A lysine on one of the target's helices sat at the centre of this site, with an arginine and a glutamate nearby and a small patch of alanines just along the helix. The target was a DUF1707 domain-containing protein from an Actinomycetes bacterium, possibly just one domain of it, and the binder was a 91-residue minibinder. All structures and outcomes here were computed, so every verdict on binding is a prediction rather than a measurement.

Target: MGMIEELLGDESRRQKIEDFIARYEKGPPEEGISDDESKRHYDELTRDLPEDEYREAASDAFGRMSSEQRREIAEKLRTEARAEGVSVDESEDEDAGMLGKVAAALRGGQSGGLGQMLDGGGSGSGGVLSSPAARAALAGIAAHVAKRFLKR

Starting binder: MAKAKAKGKRYPPKTARLTPREARKMVRDYRKLKRELREAKKKGKSQKKKIDDLEFKLIRSKVIMAKQARNYGPAGDYELYQALVAIIKEP

Structure prediction before any mutation:
């Protein structure tokens, strides 16, 4: 089913997405957006997203994060790549573009991607993420995906 | 430059398990992409988008090959297994 087009075709849902983007762009990504909202929009907007579009959105999102937050995401991605048995060049491992490529590639791996990797407590936590960096990453990817579709 | 895109741009792996012939083709294709990346880097910044695309394809290929190495294991086709492991361990 074309979930993104259905979401953005509904005026009420479109307005909620536009408000979400505005909040993401106004301040630091991890402020003003809850864990639950970040994960919900991420799951909805990336479910059927092609790899190249995901990669570009992830690269943009990581580029807006602070160096410290990007390092935290990089550590989680390195751990997952290692679990896959895959070596990735560490010399650029905090670069937003490289992180976007790794995140997109690992979506097809064992974990199923960042949404699963960054979950802080499973069902018992009711949508809690592992850190403010996780919130920034998922909200950022969701926001950049939505922006690309709204400009279409 | 039409809105239509090249085939395979959105191409997720169609199968969770590849035949040994298909997996060996991935090994050859990986080496070809690595050579293309080296050539693009020699040409410099004019190839920035191509370099980015090739780097992604190489990483994605490693993830797929790692899955195939797990599918075959050392007890299956040992020479193929070793070829796959050698590639996924490359930096």
């Amino acid at each position: 089913m074309g979930m993104i087009e259905e979401l953005l075709g509904d005026e009420s849902r479109r307005q909620k997405i536009e408000d979400f983007i505005a909040r993401y762009e106004k301040g630091p990504p991890e402020e003003g957006i809850s864990d639950d909202e970040s994960k919900r929009h991420y799951d909805e907007l990336t479910r059927d997203l092609p790899e190249d579009e995901y990669r570009e959105a992830a690269s943009d999102a990581f580029g807006r994060m602070s160096s410290e937050q990007r390092r935290e995401i990089a550590e989680k991605l390195r751990t997952e790549a290692r679990a896959e048995g895959v070596s990735v060049d560490e010399s650029e491992d905090e670069d937003a573009g490289m992180l976007g490529k790794v995140a997109a590639a690992l979506r097809g791996g064992q974990s199923g991607g960042l949404g699963q990797m960054l979950d802080g407590g499973g069902s018992g936590s009711g949508g809690v993420l592992s850190s403010p960096a996780a919130r920034a990453a998922l909200a950022g990817i969701a926001a950049h995906v939505a922006k690309r579709f709204l400009k279409r | 430059m039409a809105k239509a895109k090249a085939k395979g741009k959105r191409y997720p792996p169609k199968t969770a398990r590849l035949t040994p012939r298909e997996a060996r083709k991935m090994v050859r294709d990986y080496r070809k992409l690595k050579r293309e990346l080296r050539e693009a880097k020699k040409k410099g910044k004019s190839q920035k988008k191509k370099i980015d695309d090739l780097e992604f394809k190489l990483i994605r290929s490693k993830v797929i090959m790692a899955k195939q190495a797990r599918n075959y294991g050392p007890a299956g086709d040992y020479e193929l297994y070793q070829a796959l492991v050698a590639i996924i361990k490359e930096p």

The binder's second helix made most of the initial contacts. Its Asp52 and Glu55 formed salt bridges with that lysine, target Lys101, while Asp52 and Asp53 paired with target Arg55. Binder Phe56, Ile59 and Val63 gathered around target Ala105, and binder Arg60 and Arg70 reached target Glu51 and Glu84, respectively. From the third helix, Ile88 made a backbone-to-backbone hydrogen bond with target Ser87. Each design was built on, and compared with, the best so far, which I call the incumbent.

Modelling placed Arg10→Gln/Ile59→Lys/Arg70→Tyr far below the starting binder. No reliable pose emerged, so only the old contacts offered clues. Arg10, in a loop, had rested on target Pro50, Ile59 on Ala105, and Arg70 had held Glu84 by both side chain and backbone. Putting a charge against an alanine's methyl group and giving up a salt bridge were both plausible costs, though they could not be separated.

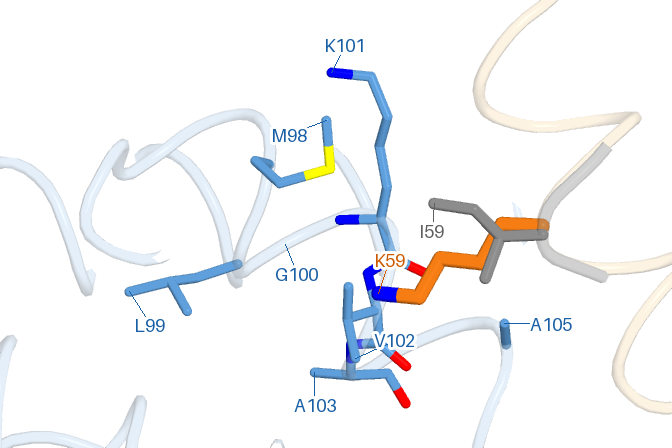
Ile59→Lys laid onto the earlier pose near target Lys101, Val102 and Ala105, with the old side chain gray, the new one orange and the target's residues blue. Throughout, dashed lines are the polar contacts of just the one model drawn; the text goes by what most predictions agree on, which may be fewer bonds.

With Asp52→Tyr/Glu55→Phe/Ile88→His, predicted binding deteriorated sharply, and the model could not settle on a complex. The two acids had both paired with target Lys101, and Asp52 with Arg55 as well. Aromatic rings can lie against basic side chains but cannot balance their charge, which probably counted here. The histidine's share was unknown.

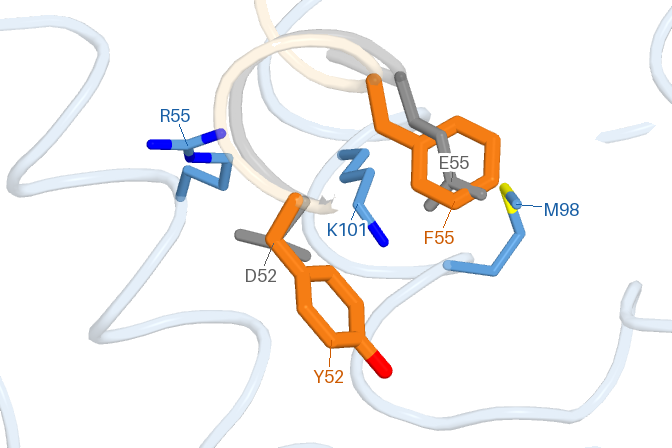
Asp52→Tyr and Glu55→Phe superimposed on the earlier pose beside target Arg55, Met98 and Lys101.

Under Lys14→Leu alone, the computed interaction was disfavoured. This loop lysine had had no stable partner, whereas the leucine settled against target Leu106, Gly108 and Gly109. The binder shifted, however. Its Arg60 left target Glu51 for the backbone of Ala104 and Ala105, Phe56 came off Lys101, and Lys62 lost its hydrogen bond to Ser87. The new contacts apparently did not repay the disturbance.

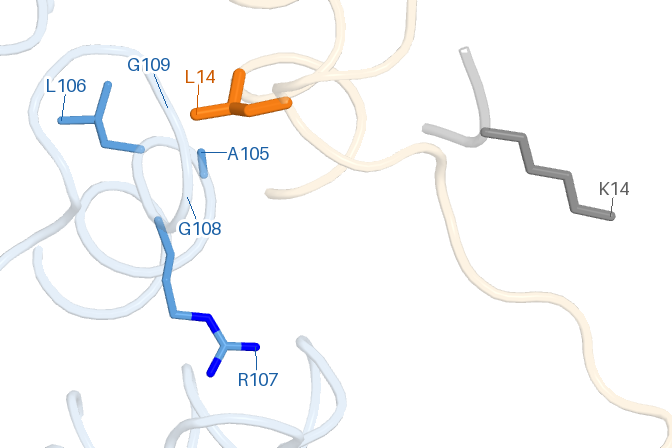
Lys14→Leu near target Leu106, Gly108 and Gly109, with the old binder laid onto the new pose.

Grafting Lys14→Leu/Phe56→Tyr/Lys89→Arg onto the starting binder improved its predicted grip, making this the incumbent. Tyr56 kept all the phenylalanine's packing, against target Glu51, Arg55, Lys101, Ala104 and Ala105, and added a hydrogen bond to Glu51. Leu14 now lay against Glu51, Ala105 and Gly108, while Arg89, like the lysine before it, only grazed the target. Since the leucine had lost on its own, its companions evidently mattered. The tyrosine was the likelier contributor, because its hydroxyl suited a partly nonpolar patch with an acid at the rim.

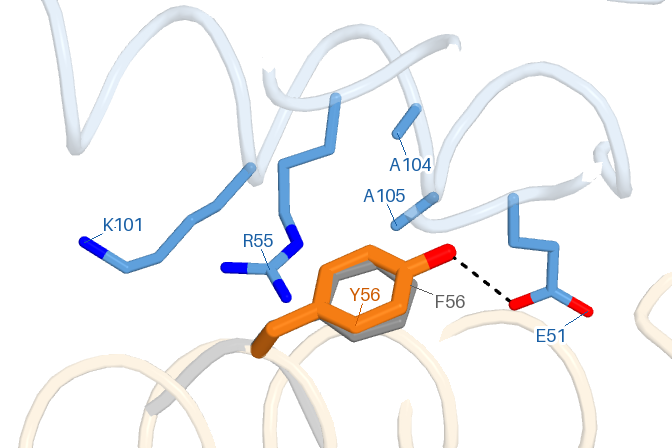
Phe56→Tyr among target Glu51, Arg55, Lys101, Ala104 and Ala105.

For Glu55→Phe/Tyr56→His/Arg70→Lys, expected affinity was far lower than the incumbent's, with no dependable pose. The design again removed a partner of target Lys101, and it shrank the central ring. Lysine kept the charge at binder position 70 but lacked the forked guanidinium group with which arginine had engaged Glu84. Any of the three could have been responsible.

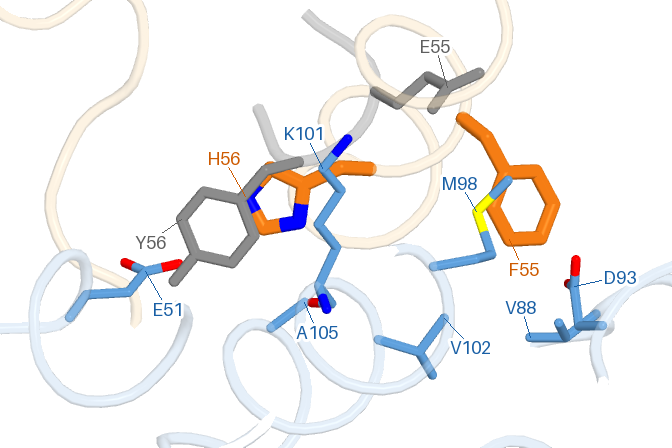
Tyr56→His and Glu55→Phe, shown with target Glu51, Met98, Lys101 and Ala105.

Asp52→Ser/Lys67→Arg/Ile88→Ala came out about level with the incumbent in the model and was not carried forward. Ser52 offered target Lys101 a hydrogen bond in place of the aspartate's two salt bridges, and binder Asp53 also let go of Arg55. In exchange, Arg67 on the second helix gained a salt bridge to target Glu84. Ala88 lost the isoleucine's packing on Gly85 but kept the backbone bond to Ser87. Gains and losses may have cancelled.

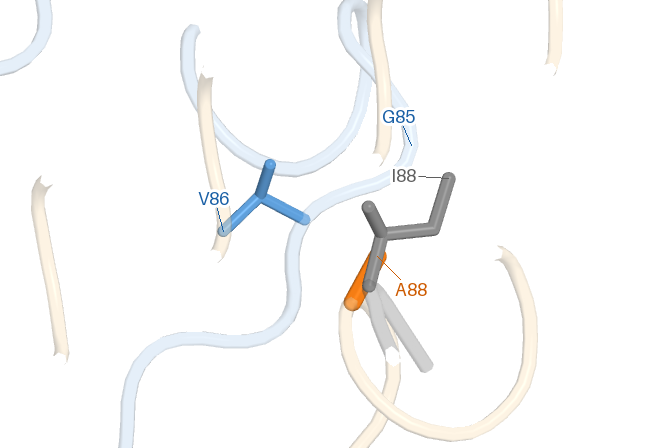
Ile88→Ala next to target Gly85 and Val86.

Relative to the incumbent, Ile88→Arg/Arg89→Gln/Pro91→Val showed a large fall in predicted binding. At the binder's C-terminal end, Arg88 still touched target Gly85 but no longer made the backbone bond to Ser87. Gln89 hardly reached the target, and Val91 found Asp89. The pose moved, taking binder Leu14 and Val63 off target Ala105. I suspect that the backbone bond had helped hold the binder in register.

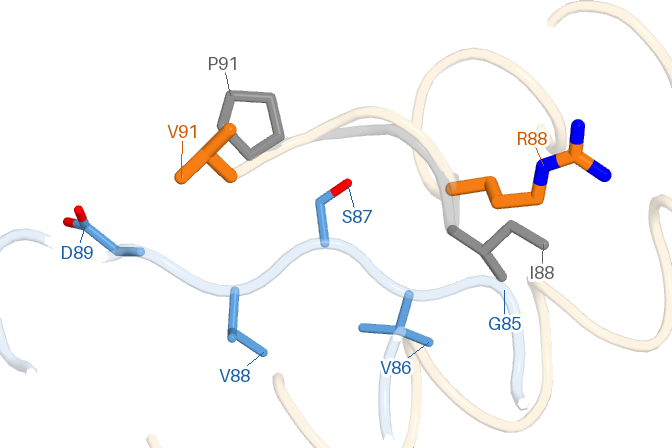
Ile88→Arg and Pro91→Val along the target loop from Gly85 to Asp89.

The modelled interaction was favoured under Leu14→Tyr/Lys67→Asn/Glu90→Gln, which became the incumbent. The contacts did not explain why. Tyr14 packed on target Ala105 and Gly108 but lacked the leucine's contact with Glu51, Asn67 had no lasting partner, and Gln90 brushed Ser87 just as the glutamate had. A flat ring might have suited the shallow alanine and glycine surface, but no substitution could be singled out.

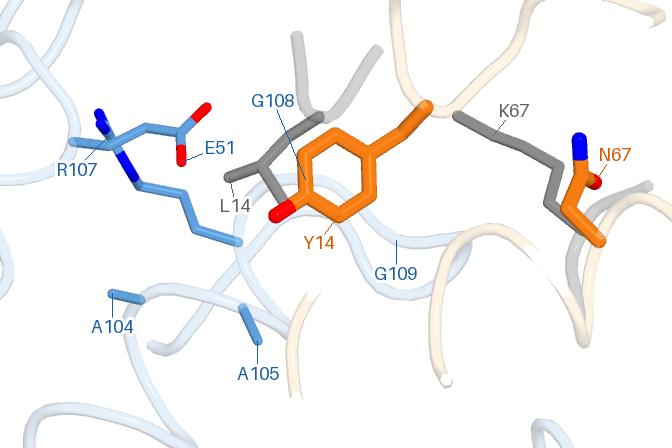
Leu14→Tyr and Lys67→Asn, shown with target Glu51, Ala105, Gly108 and Gly109.

Introducing Tyr56→Trp/Ile59→Leu/Arg60→Pro greatly loosened the predicted grip and left no credible pose. All three lay in the heart of the second helix. Tryptophan replaced the hydroxyl directed at target Glu51 with a bulkier ring, and leucine reshaped the contact with Val102 and Ala105. Proline was my chief suspect, as it removed a salt bridge to Glu51 and tends to break helices.

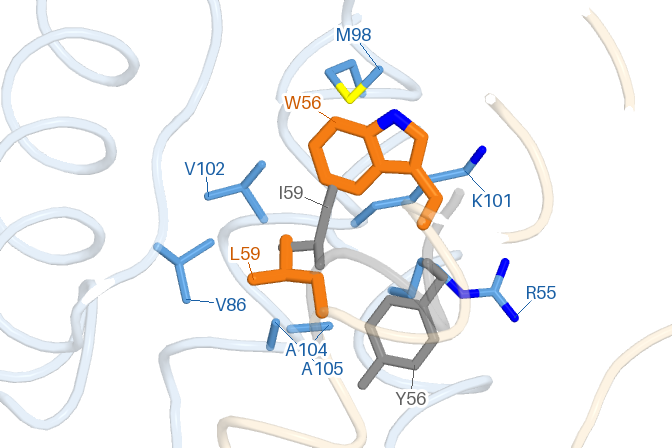
Tyr56→Trp and Ile59→Leu near target Arg55, Lys101, Val102 and Ala105.

Tyr14→Glu/Asp52→Lys/Glu55→Arg had a far lower computed affinity than the incumbent, and it too could not be placed with confidence. Both acids facing target Lys101 had become bases, presumably turning attraction into repulsion. Binder Glu55 had also been close to target Glu92, but any relief of that like-charge pairing did not rescue the design. Glu14 meanwhile put a charge where a ring had covered Ala105 and Gly108.

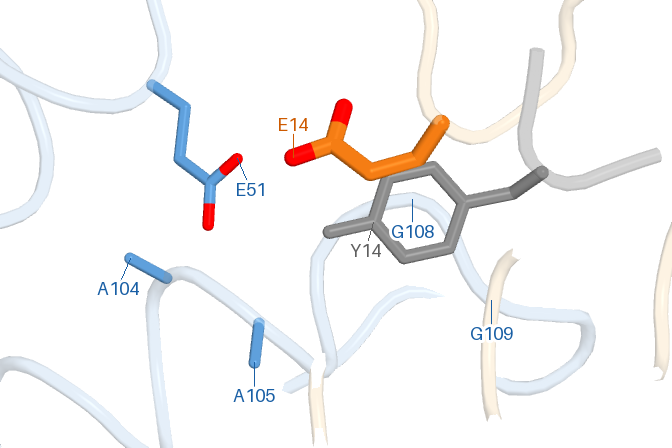
Tyr14→Glu, shown with target Glu51, Ala104, Ala105 and Gly108.

The prediction put Ile88→Ala, by itself, above the incumbent, and it was kept. As before, alanine gave up the packing on target Gly85 and preserved the backbone bond to Ser87. New contacts appeared far along the binder's chain, where Arg10 formed a salt bridge with the target's Asp52, and Tyr11 hydrogen-bonded to the same aspartate and packed on Glu51. Trimming the side chain may have let the binder seat better. It also suggested that the other two substitutions in the earlier Ala88 design had together masked a benefit.

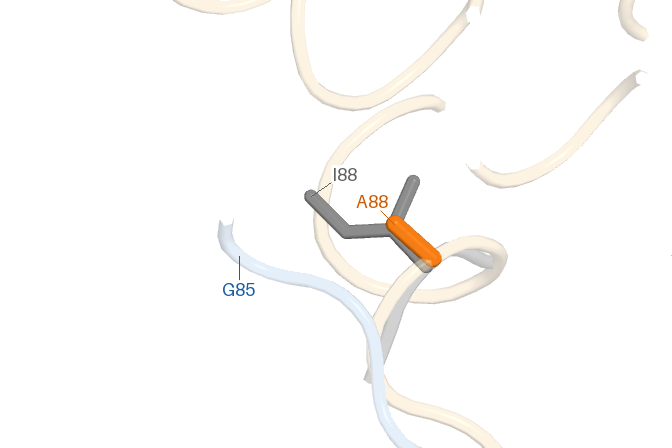
Ile88→Ala beside target Gly85.

Predicted binding weakened with Tyr14→Leu/Asp29→Asn/Gln82→Glu. In this incumbent, Tyr14 hydrogen-bonded to the backbone of target Ala105. Leucine could pack on Ala105 and Gly108 but could not make that bond, and binder Tyr11 and Arg60 each lost some packing too. Positions 29 and 82, in the first and third helices, had no persistent target contact before or after. That pointed to the missing tyrosine, although indirect effects of the charge changes remained possible.

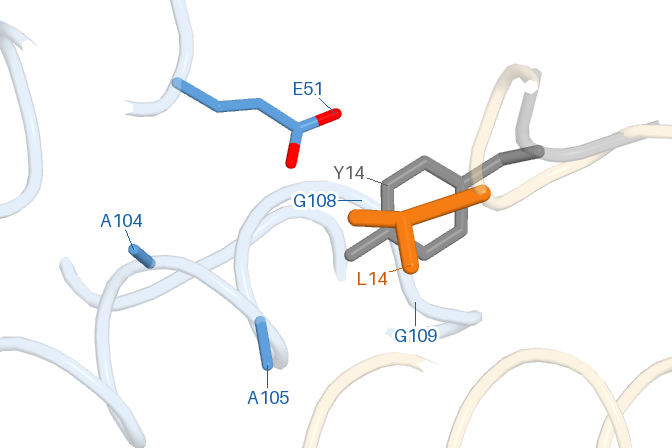
Tyr14→Leu near target Glu51, Ala105 and Gly108.

Under Tyr14→Leu/Ser61→Thr/Asn67→Arg, the interaction was predicted to be strongly disfavoured. Leu14 now only skimmed target Ala105 and Arg107, and binder Tyr11 lost its packing on target Glu51 and Asp52. Arg67 again bridged to Glu84, but the hydrogen bonds that Asn67 and Arg70 had been making to target Gln110 both disappeared. Position 61 stayed out of contact. One extra salt bridge seemed poor compensation for loosening two parts of the interface.

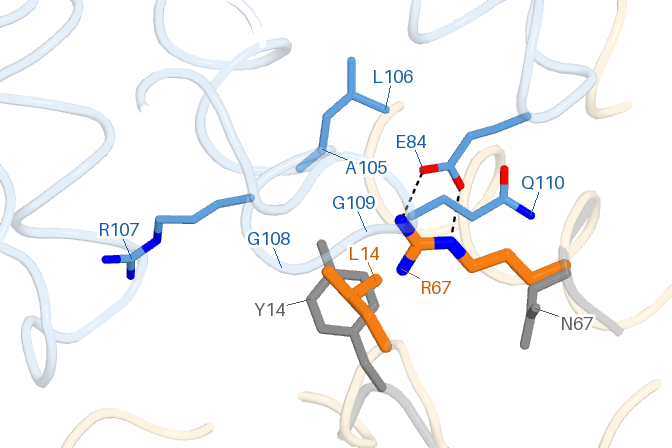
Tyr14→Leu and Asn67→Arg, shown with target Glu84, Ala105, Arg107 and Gln110.

Adding Asp52→Ser/Glu55→Asp/Arg89→Asn to the incumbent loosened its modelled hold. Ser52 again made just a hydrogen bond to target Lys101. Asp55, one methylene shorter than glutamate, touched Met98 and Lys101 without forming the salt bridge, so keeping the charge was apparently not enough without the reach. The bridges from binder Asp53 to target Arg55 and from binder Arg10 to target Asp52 also went, while Asn89 remained peripheral.

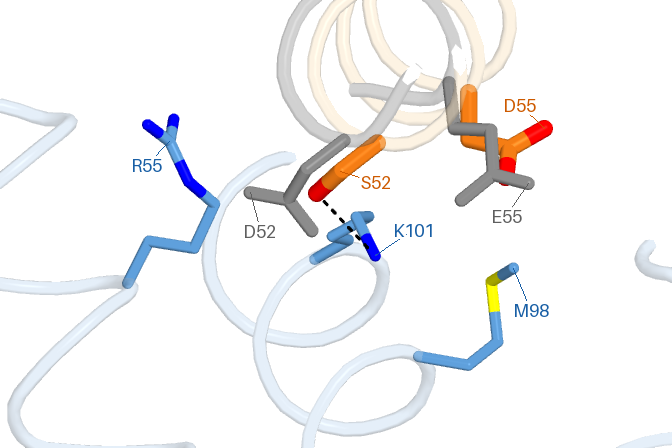
Glu55→Asp and Asp52→Ser facing target Arg55, Met98 and Lys101.

For Gln90→Glu, expected affinity was similar to the incumbent's, which stayed in place. Either side chain, in the binder's tail, made only glancing contact with target Ser87. Binder Arg10 lost its salt bridge to target Asp52 at no evident cost, so that pair was probably dispensable. The result also made Gln90 an unlikely source of the earlier gain.

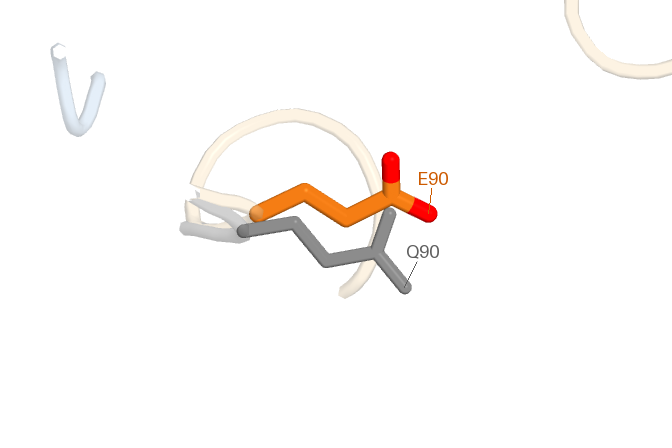
Gln90→Glu, with no target residue close enough to be drawn.

The best design overall was the one made by Ile88→Ala alone. It carried Lys14→Tyr/Phe56→Tyr/Lys67→Asn/Ile88→Ala/Lys89→Arg/Glu90→Gln relative to the start, was predicted to bind far better, and had a confidently modelled interface.

Final binder: MAKAKAKGKRYPPYTARLTPREARKMVRDYRKLKRELREAKKKGKSQKKKIDDLEYKLIRSKVIMANQARNYGPAGDYELYQALVAIARQP

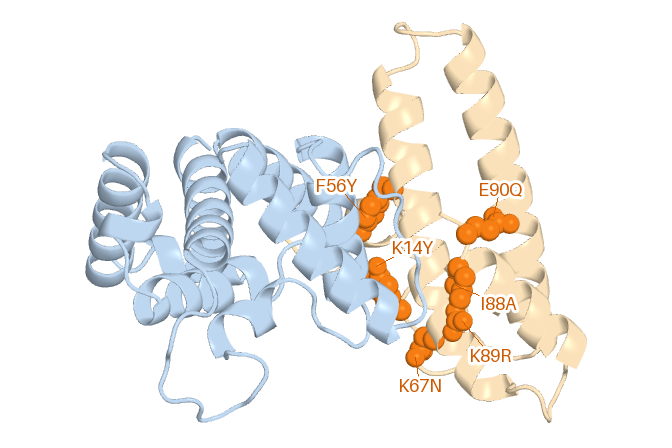
The whole final complex, with the target pale blue, the binder pale orange and the side chains that differ from the start as orange spheres.

The predictions favoured a binder that met target Lys101 and Arg55 with acids at positions 52, 53 and 55, with glutamate's length at 55. They favoured Tyr56 between target Glu51 and the alanine patch, nonpolar Ile59 and Val63 over Ala105, and Tyr14 by Ala105 and Gly108. Around this core, the best model used Arg60 for target Glu51, Tyr11 for target Asp52, and Asn67 and Arg70 for Gln110, with Arg70 also holding the Glu84 backbone. Most of these preferences were inferred from grouped substitutions or retained contacts. The cleanest evidence was for a small residue at 88 that left the backbone bond to target Ser87 intact, while position 90 accepted either amide or acid. The designs that fared worst suggested avoiding bases or aromatics in place of the acids facing Lys101, charges over the alanine patch, proline in the second helix, and new contacts bought by displacing the binder.